The target is methylated-DNA--protein-cysteine methyltransferase from Coriobacteriales.

Target sequence: MMYSTYEPTLIAPLVLGSEDGTSLCACQFTSGRDAAKFCWDGAERSDQAPVFCQARSWLDRYFAGEAPDPTRLCLAPRGTTFQQAVWEALLTIPYGQTVTYGWVARRVSDMRGSRTSPRAVGGAVGANPIGIIVPCHRVVGADGSLTGFGGGIKAKVALLEHEGVALTGLTVPTRGTAL

Starting nanobody, numbered sequentially along the chain: QVQLVESGGGLVQAGGSLRLSCAASGLTFGLYAMAWFRRAPGKEREFVAAIRLGLGTTYYADSVKGRFTISRDHAKNTVSLQMNSLRPEDTAVYYCAATRKFEYRRLGLPDFYDYWGQGTRVTVSA

Backbone model:
Amino acid sequence: MMYSTYEPTLIAPLVLGSEDGTSLCACQFTSGRDAAKFCWDGAERSDQAPVFCQARSWLDRYFAGEAPDPTRLCLAPRGTTFQQAVWEALLTIPYGQTVTYGWVARRVSDMRGSRTSPRAVGGAVGANPIGIIVPCHRVVGADGSLTGFGGGIKAKVALLEHEGVALTGLTVPTRGTAL
Amino acid sequence: QVQLVESGGGLVQAGGSLRLSCAASGLTFGLYAMAWFRRAPGKEREFVAAIRLGLGTTYYADSVKGRFTISRDHAKNTVSLQMNSLRPEDTAVYYCAATRKFEYRRLGLPDFYDYWGQGTRVTVSA
């Protein structure tokens, strides 16, 4: 396992991870619940690995206000086949837009040919190992709730505002594990 | 204009190995699924393997599982098929195909794919 970091001004630093130096398996928030989610002890720091140079370049464009195409990066998140289907659906959410967990569930149902509930989807969205690039921050509750984001509510709000999403009608939870 | 060009076909003895390659141009590589199909003489096209290029998820026909490996190279916009432990029944023309459609259950169906290469011949001798 190799890692590097990215230090944007908008949010807390990110940890970038790769198993092979050519495909990205992690872009982890250092804020919120995700800060304790993955232990990088014993991983080799490799700032010059091509995958990390490419990921930092993509993030530079993103934080500069561009909408870079996440599928230009070689992404290889580890997960179950269900998690993979959910994360593929997330890749289709356009920059500057939000969708509900119900919307994601319908998309995954179409992909797999079987019904999927918003509740089942919620766990997989929260398990997304490649934050921002696989845009889990663009998923909100049917009532506009911003809960369930592993990077913490402040990061989610910052990313949505950065993308030009109007926050009217969205709710910021004052309690819960996603704070 | 999307173009797919297969290469790497040839004659090989049973038990041997061969690597096929499909070069893709005119597409946004990570938005596609790509697949290998094959057609033996007198038979219809048969699904071999597929890869969704966004996250690298792979799918295999039961007849090739454990022997064939599909892989992607984003830098070269290529998809490869490493074929090991080849058998005479693997003899066919192998076709590369591509689609932007999302339905995983349809990855094994030729009608699911919008673009096709011209094929590369693989012959496995006894």

All structures and effects reported here are computed with a structural model and, though plausible, have not been checked by experiment.

Round 1 gives the nanobody histidine in place of Thr28, tyrosine in place of Arg52 and threonine in place of Arg105. Thr28 (CDR1) grazes target Asp69, Arg52 (CDR2) forms a salt bridge with target Glu88, and Arg105 (CDR3) rests against target Arg112 and Gly113. Together the substitutions are predicted to impair binding severely. The variant has no reliable bound position. Losing the salt bridge is a plausible cause, since tyrosine offers Glu88 no positive charge.

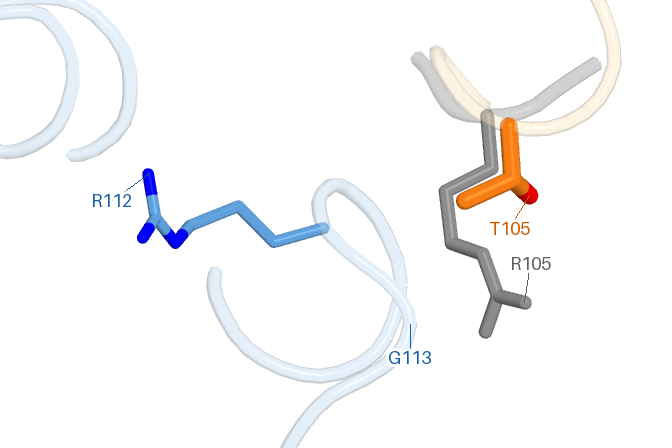
Threonine (orange) in place of binder Arg105 (gray), overlaid on the earlier pose, with target Arg112 and Gly113 in blue. These views use one predicted model apiece and draw its polar contacts as dashes; the text goes by what most predictions agree on, which may be fewer bonds.

The starting design remains the template, the best design so far, for round 2: phenylalanine in place of Gly54, threonine in place of Leu55 and tryptophan in place of Tyr104. In CDR2, Gly54 brushes target Leu75, and Leu55 sits in a largely hydrophobic patch of target Leu75, Pro77, Trp87, Glu88 and Leu91. Tyr104 (CDR3) contacts target Ala85 and Met111, hydrogen-bonds to Glu88 and pairs its backbone with that of Met111. Predicted affinity is much lower, and the new contacts cannot be assigned. Threonine may be too small and polar for the patch, while tryptophan lacks tyrosine's hydroxyl.

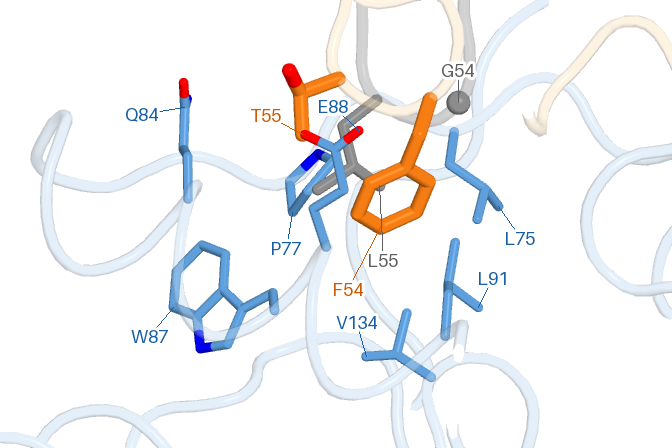
Threonine in place of binder Leu55 and phenylalanine in place of Gly54, with target Leu75, Trp87 and Leu91.

Round 3 tries glutamate in place of Gly30 (CDR1), with methionine in place of Gly56 and arginine in place of Thr57 (CDR2). The old residues lightly touch target Thr71, Leu75 and Gln84, respectively. This set is predicted to diminish binding greatly. No convincing complex emerges, perhaps because the larger side chains crowd the interface or the loops need glycine's backbone freedom.

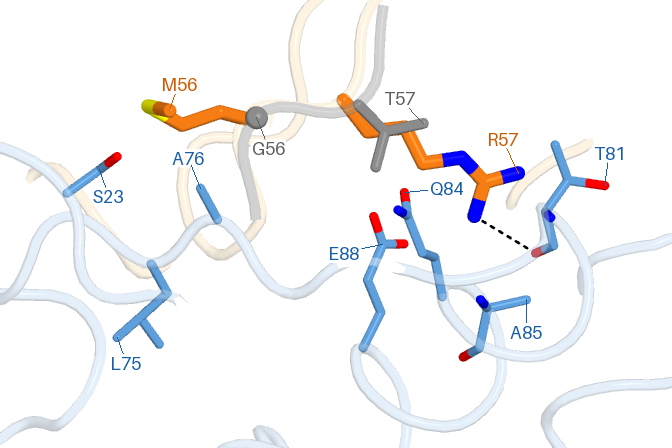
Arginine in place of binder Thr57 and methionine in place of Gly56, with target Leu75, Gln84 and Glu88.

Round 4 combines threonine in place of Arg52, arginine in place of Thr57 and leucine in place of Phe102. Arg52 pairs with target Glu88, Thr57 skims target Gln84, and Phe102 (CDR3) lies against target Thr92 and Arg107. The result is a far lower predicted affinity, with the nanobody's placement uncertain. An arginine elsewhere in CDR2 apparently cannot stand in for Arg52, although the other substitutions may carry their own costs.

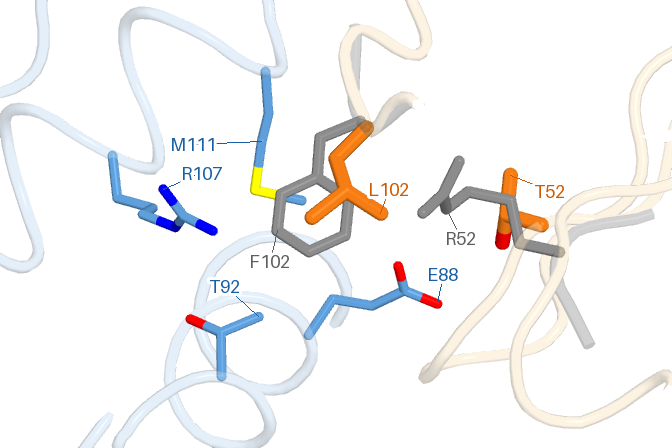
Leucine in place of binder Phe102 and threonine in place of Arg52, overlaid on the earlier pose, with target Glu88, Thr92 and Arg107.

Round 5 puts phenylalanine in place of Leu55, threonine in place of Phe102 and leucine in place of Glu103. Leu55 occupies the hydrophobic patch, Phe102 meets target Thr92 and Arg107, and Glu103 just reaches target Asp110 and Met111. The combination is predicted to improve binding, and all three substitutions enter the template. Phe55 keeps leucine's contacts and extends to target Val134. Thr102 now leans on target Met111, while Leu103 only skirts the target from Asp110 to Gly113. The aromatic ring probably fills the patch more completely, but its contribution cannot be separated from the CDR3 changes.

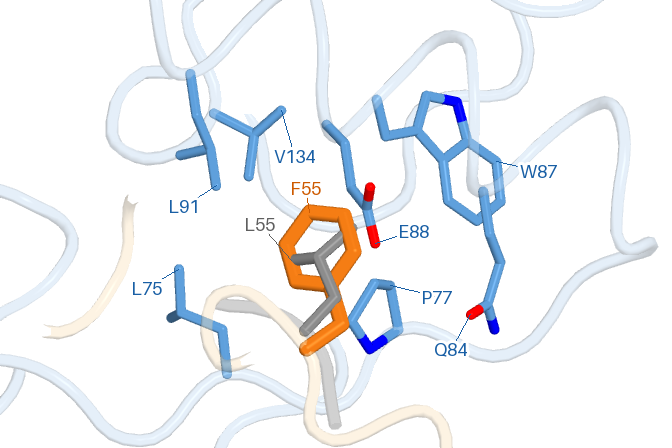
Phenylalanine in place of binder Leu55, with target Leu75, Pro77, Trp87, Leu91 and Val134.

Round 6 introduces aspartate in place of Gly30, valine in place of Thr57 and glutamine in place of Arg105. In the new template, Gly30 and Thr57 make glancing contact with target Thr71 and Glu88, respectively, and Arg105 hydrogen-bonds to the backbone of target Gly113. These changes are predicted to impair binding sharply. Without a dependable structure the cause is unclear, though the loss of Gly30 is shared with round 3.

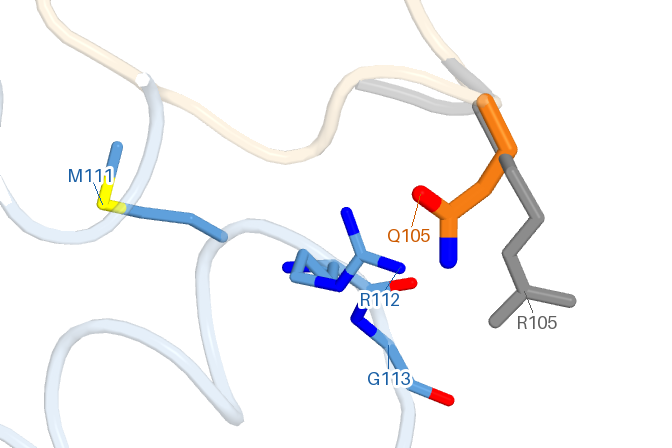
Glutamine in place of binder Arg105, overlaid on the earlier pose, with target Met111, Arg112 and Gly113.

Round 7 has methionine in place of Gly30, isoleucine in place of Phe55 and glutamine in place of Leu103. Gly30 borders target Thr71, Phe55 fills the hydrophobic patch, and Leu103 lies loosely by target Asp110 to Gly113. Predicted affinity is far lower than the template's, and the binding mode is unresolved. Isoleucine, branched close to the backbone, may fit the patch less well than a flat ring, and position 30 may not tolerate a side chain.

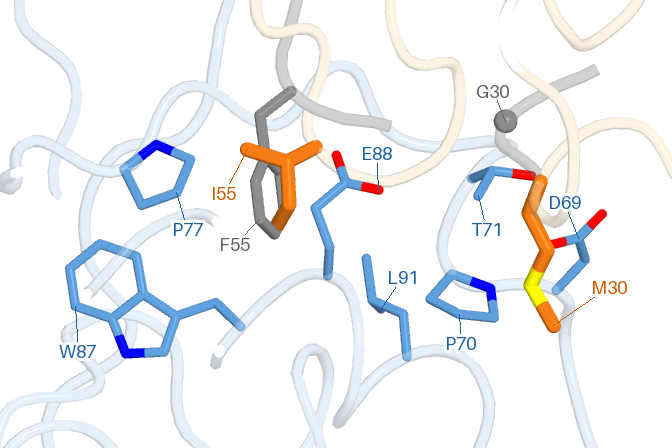
Isoleucine in place of binder Phe55 and methionine in place of Gly30, with target Thr71, Trp87 and Leu91.

Round 8 tests leucine in place of Phe55, tryptophan in place of Tyr104 and valine in place of Arg105. On the target, Phe55 reaches across the patch to Val134, Tyr104 hydrogen-bonds to Glu88 and Met111, and Arg105 to Gly113. The substitutions are predicted to diminish binding markedly, and the modelled complex is unreliable. Since leucine is accommodated in the starting design, suspicion falls more on CDR3, where bulky tryptophan could disturb tyrosine's hydrogen-bonding site.

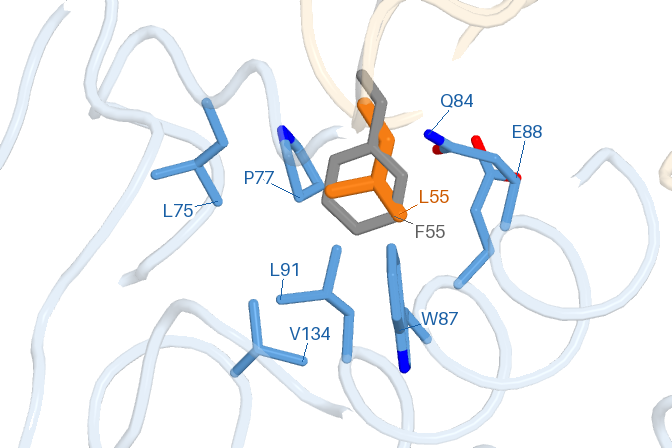
Leucine in place of binder Phe55, with target Leu75, Trp87, Leu91 and Val134.

Round 9 brings threonine in place of Arg52, leucine in place of Phe55 and aspartate in place of Thr102. The old residues engage the target's Glu88, hydrophobic patch and Met111, respectively. For this variant, predicted affinity is much lower. No clear interface forms in the model, plausibly because the salt bridge and the aromatic ring disappear together while a charge arrives beside a nonpolar methionine.

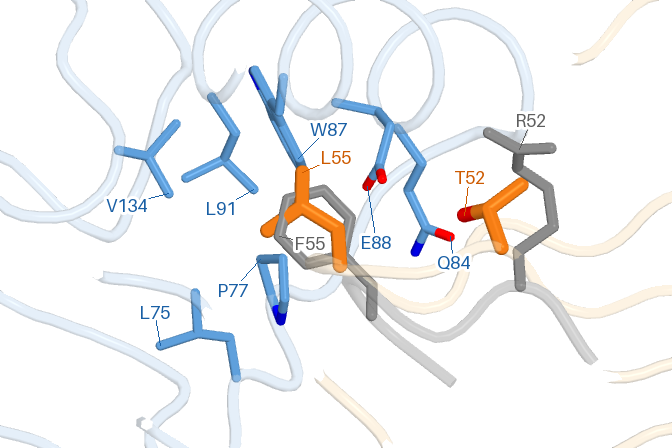
Leucine in place of binder Phe55 and threonine in place of Arg52, with target Trp87, Glu88 and Leu91.

Round 10 uses asparagine in place of Gly30, lysine in place of Arg52 and serine in place of Arg105. These positions supply a faint contact with target Thr71, the salt bridge to target Glu88 and a hydrogen bond to target Gly113. The set is predicted to impair binding heavily, leaving no trustworthy contacts to inspect. Lysine retains the positive charge, so arginine's reach and forked tip may matter, but replacing Gly30 could equally be responsible.

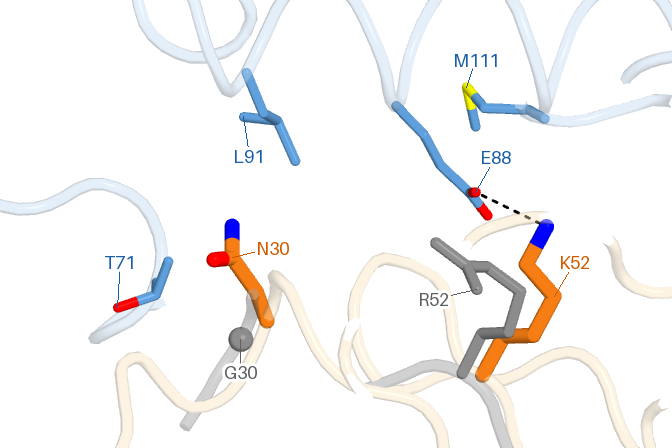
Asparagine in place of binder Gly30 and lysine in place of Arg52, with target Thr71 and Glu88.

Round 11 puts leucine in place of Phe55, asparagine in place of Thr57 and valine in place of Tyr104. Phe55 covers the patch, Thr57 grazes target Glu88, and Tyr104 engages target Ala85, Glu88 and Met111. Predicted affinity is lower. Leu55 holds the patch but misses target Val134, and Asn57 gains a hydrogen bond to target Gln84. Val104 preserves the backbone pairing with Met111 but loses tyrosine's packing and its bond to Glu88. The new hydrogen bond seems not to repay the loss of both aromatic rings.

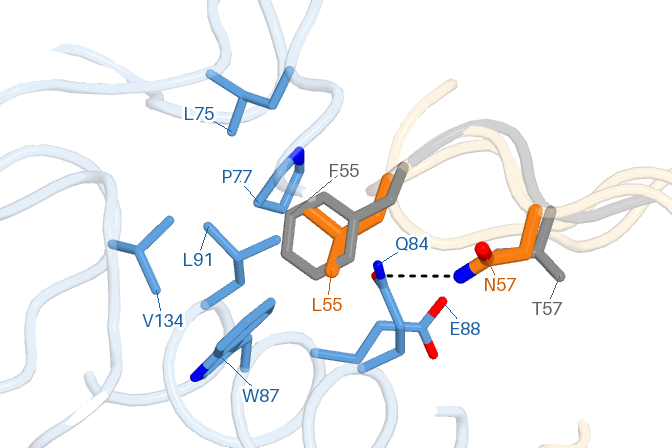
Leucine in place of binder Phe55 and asparagine in place of Thr57, with target Gln84, Trp87 and Val134.

Round 12 combines glutamate in place of Arg52, valine in place of Leu103 and glycine in place of Tyr104. Arg52 and Tyr104 both bond to target Glu88, and Leu103 sits loosely near target Met111. This combination is predicted to diminish binding severely, and it yields no credible docking. Both bonding partners of Glu88 are gone, and the incoming glutamate would probably repel it.

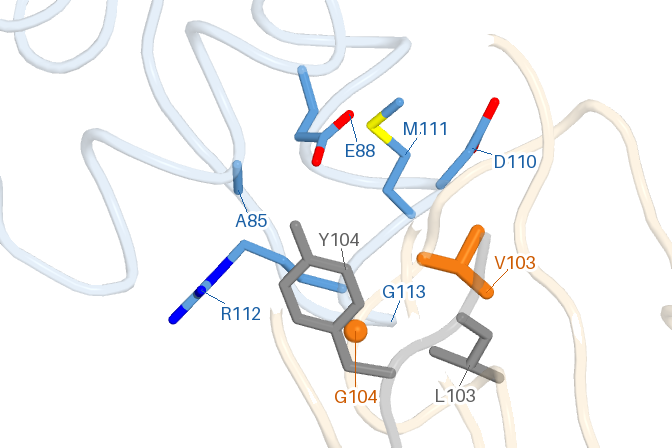
Valine in place of binder Leu103 and glycine in place of Tyr104, with target Ala85, Glu88 and Met111.

Round 13 tries phenylalanine in place of Tyr32, glutamate in place of Lys101 and glutamate in place of Arg105. Neither Tyr32 (CDR1) nor Lys101 (CDR3) touches the target consistently, while Arg105 bonds to the backbone of target Gly113. The substitutions are predicted to boost binding, and the variant becomes the template. Phe32 settles against target Glu88, whereas neither glutamate makes a lasting contact, so the Arg105 bond is dispensable here. Elsewhere, binder Phe29 meets target Pro94, binder Phe55 adds target Gln84, and the binder's framework Arg72 bonds to the backbone of target Thr71. Binder Tyr104 loses target Ala85. Removing the hydroxyl at position 32 may let CDR1 seat more closely, and a less positive CDR3 may suit a target surface bearing Arg107 and Arg112, but neither effect is isolated.

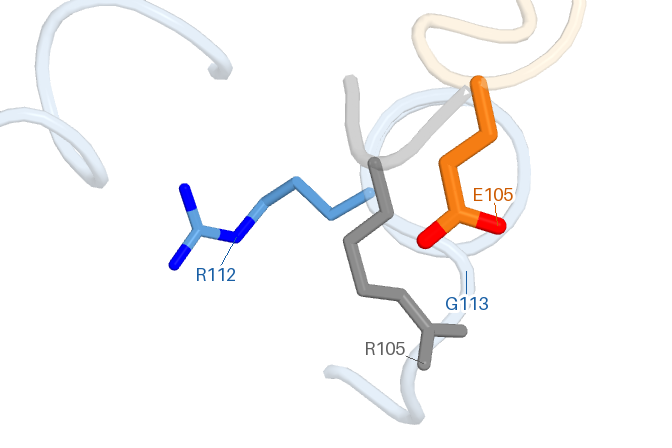
Glutamate in place of binder Arg105, with target Arg112 and Gly113.

Round 14 introduces tryptophan in place of Phe32, tyrosine in place of Leu53 and isoleucine in place of Phe55. Phe32 rests on target Glu88, Leu53 (CDR2) brushes target Thr71, and Phe55 occupies the patch. Relative to the template, predicted affinity is much lower. The nanobody shifts: Trp32 has no stable contact, Tyr53 only grazes Glu88, and Ile55 retains the patch while adding a backbone hydrogen bond to Glu88. Binder Phe29 moves from target Pro94 to target Arg72, and binder Gly30 and Leu31 engage Thr71. However, the Arg52 salt bridge breaks, as does the bond from binder Arg72 to the Thr71 backbone. The larger side chains may push the nanobody into a position whose new contacts cannot offset these losses.

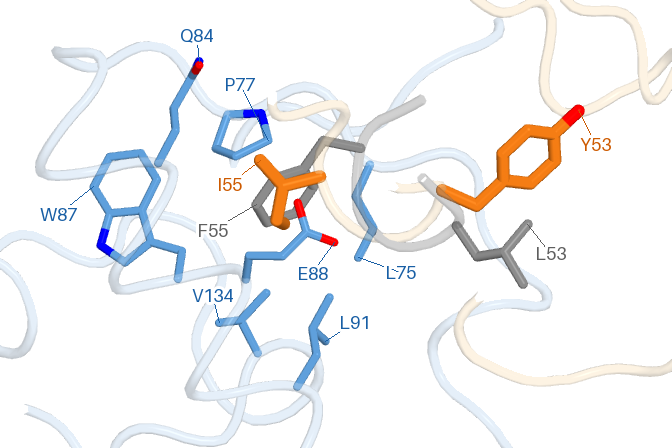
Isoleucine in place of binder Phe55 and tyrosine in place of Leu53, with target Leu75, Trp87 and Glu88.

Round 15 has arginine in place of Phe32, glutamate in place of Arg100 and lysine in place of Thr102. Phe32 contacts target Glu88, Arg100 (CDR3) just reaches target Arg107, and Thr102 lies against target Met111 with a hydrogen bond between their backbones. The changes are predicted to impair binding greatly. The complex is too uncertain for contacts to explain why, though long charged side chains may fit poorly where Phe32 and Thr102 sit.

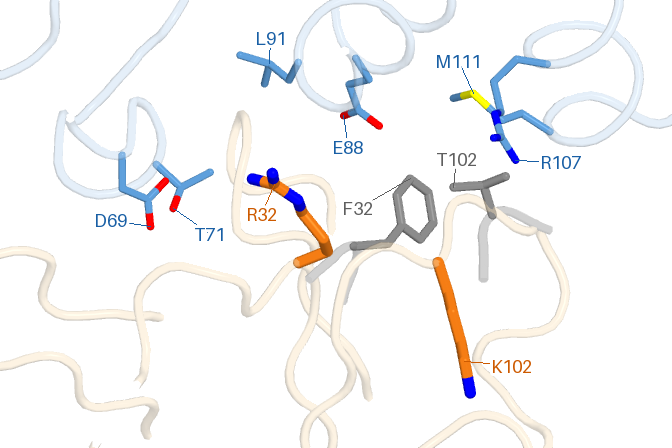
Arginine in place of binder Phe32 and lysine in place of Thr102, with target Glu88, Arg107 and Met111.

The best design overall is the round 13 variant, carrying Phe55, Thr102 and Leu103 from round 5 together with Phe32, Glu101 and Glu105. Its predicted affinity is far higher than that of the starting design, and its interface is modelled with moderate confidence.

Final sequence: QVQLVESGGGLVQAGGSLRLSCAASGLTFGLFAMAWFRRAPGKEREFVAAIRLGFGTTYYADSVKGRFTISRDHAKNTVSLQMNSLRPEDTAVYYCAATRETLYERLGLPDFYDYWGQGTRVTVSA

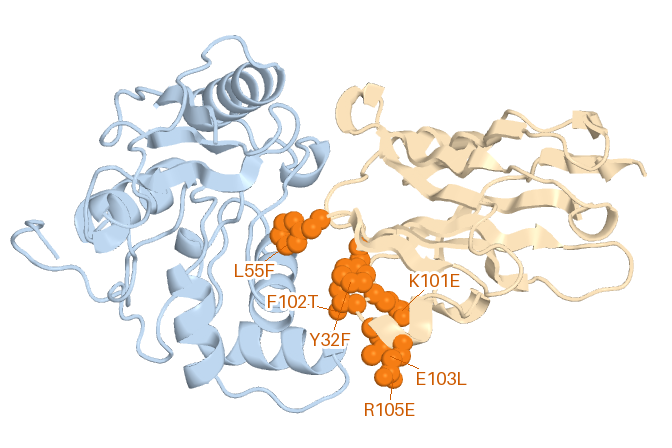
The whole final complex, with the target pale blue, the binder pale orange and side chains that differ from the start as orange spheres.

The predictions favor a binder that covers the target's hydrophobic patch around Leu75, Pro77, Trp87 and Leu91 with a large nonpolar side chain at position 55, preferably phenylalanine. They also favor surrounding target Glu88 with a salt bridge from Arg52, a hydrogen bond from Tyr104 and the ring of Phe32. Binder Thr102 and Tyr104 hold target Met111 through packing and backbone hydrogen bonds. Binder Phe29 adds contact with target Pro70 and Pro94, and framework Arg72, His74, Ala75 and Asn77 engage the target from Thr71 to Cys74.

Because substitutions are only tested in groups, the cautions are tentative. Every variant that replaces binder Gly30, Arg52, Thr57 or Tyr104 has lower predicted affinity, as does every one that gives up Phe55 or puts tryptophan or arginine at position 32. Positive charge at binder positions 101 and 105 appears unnecessary, so the predictions favor keeping it where it has a direct partner, at Arg52 opposite target Glu88.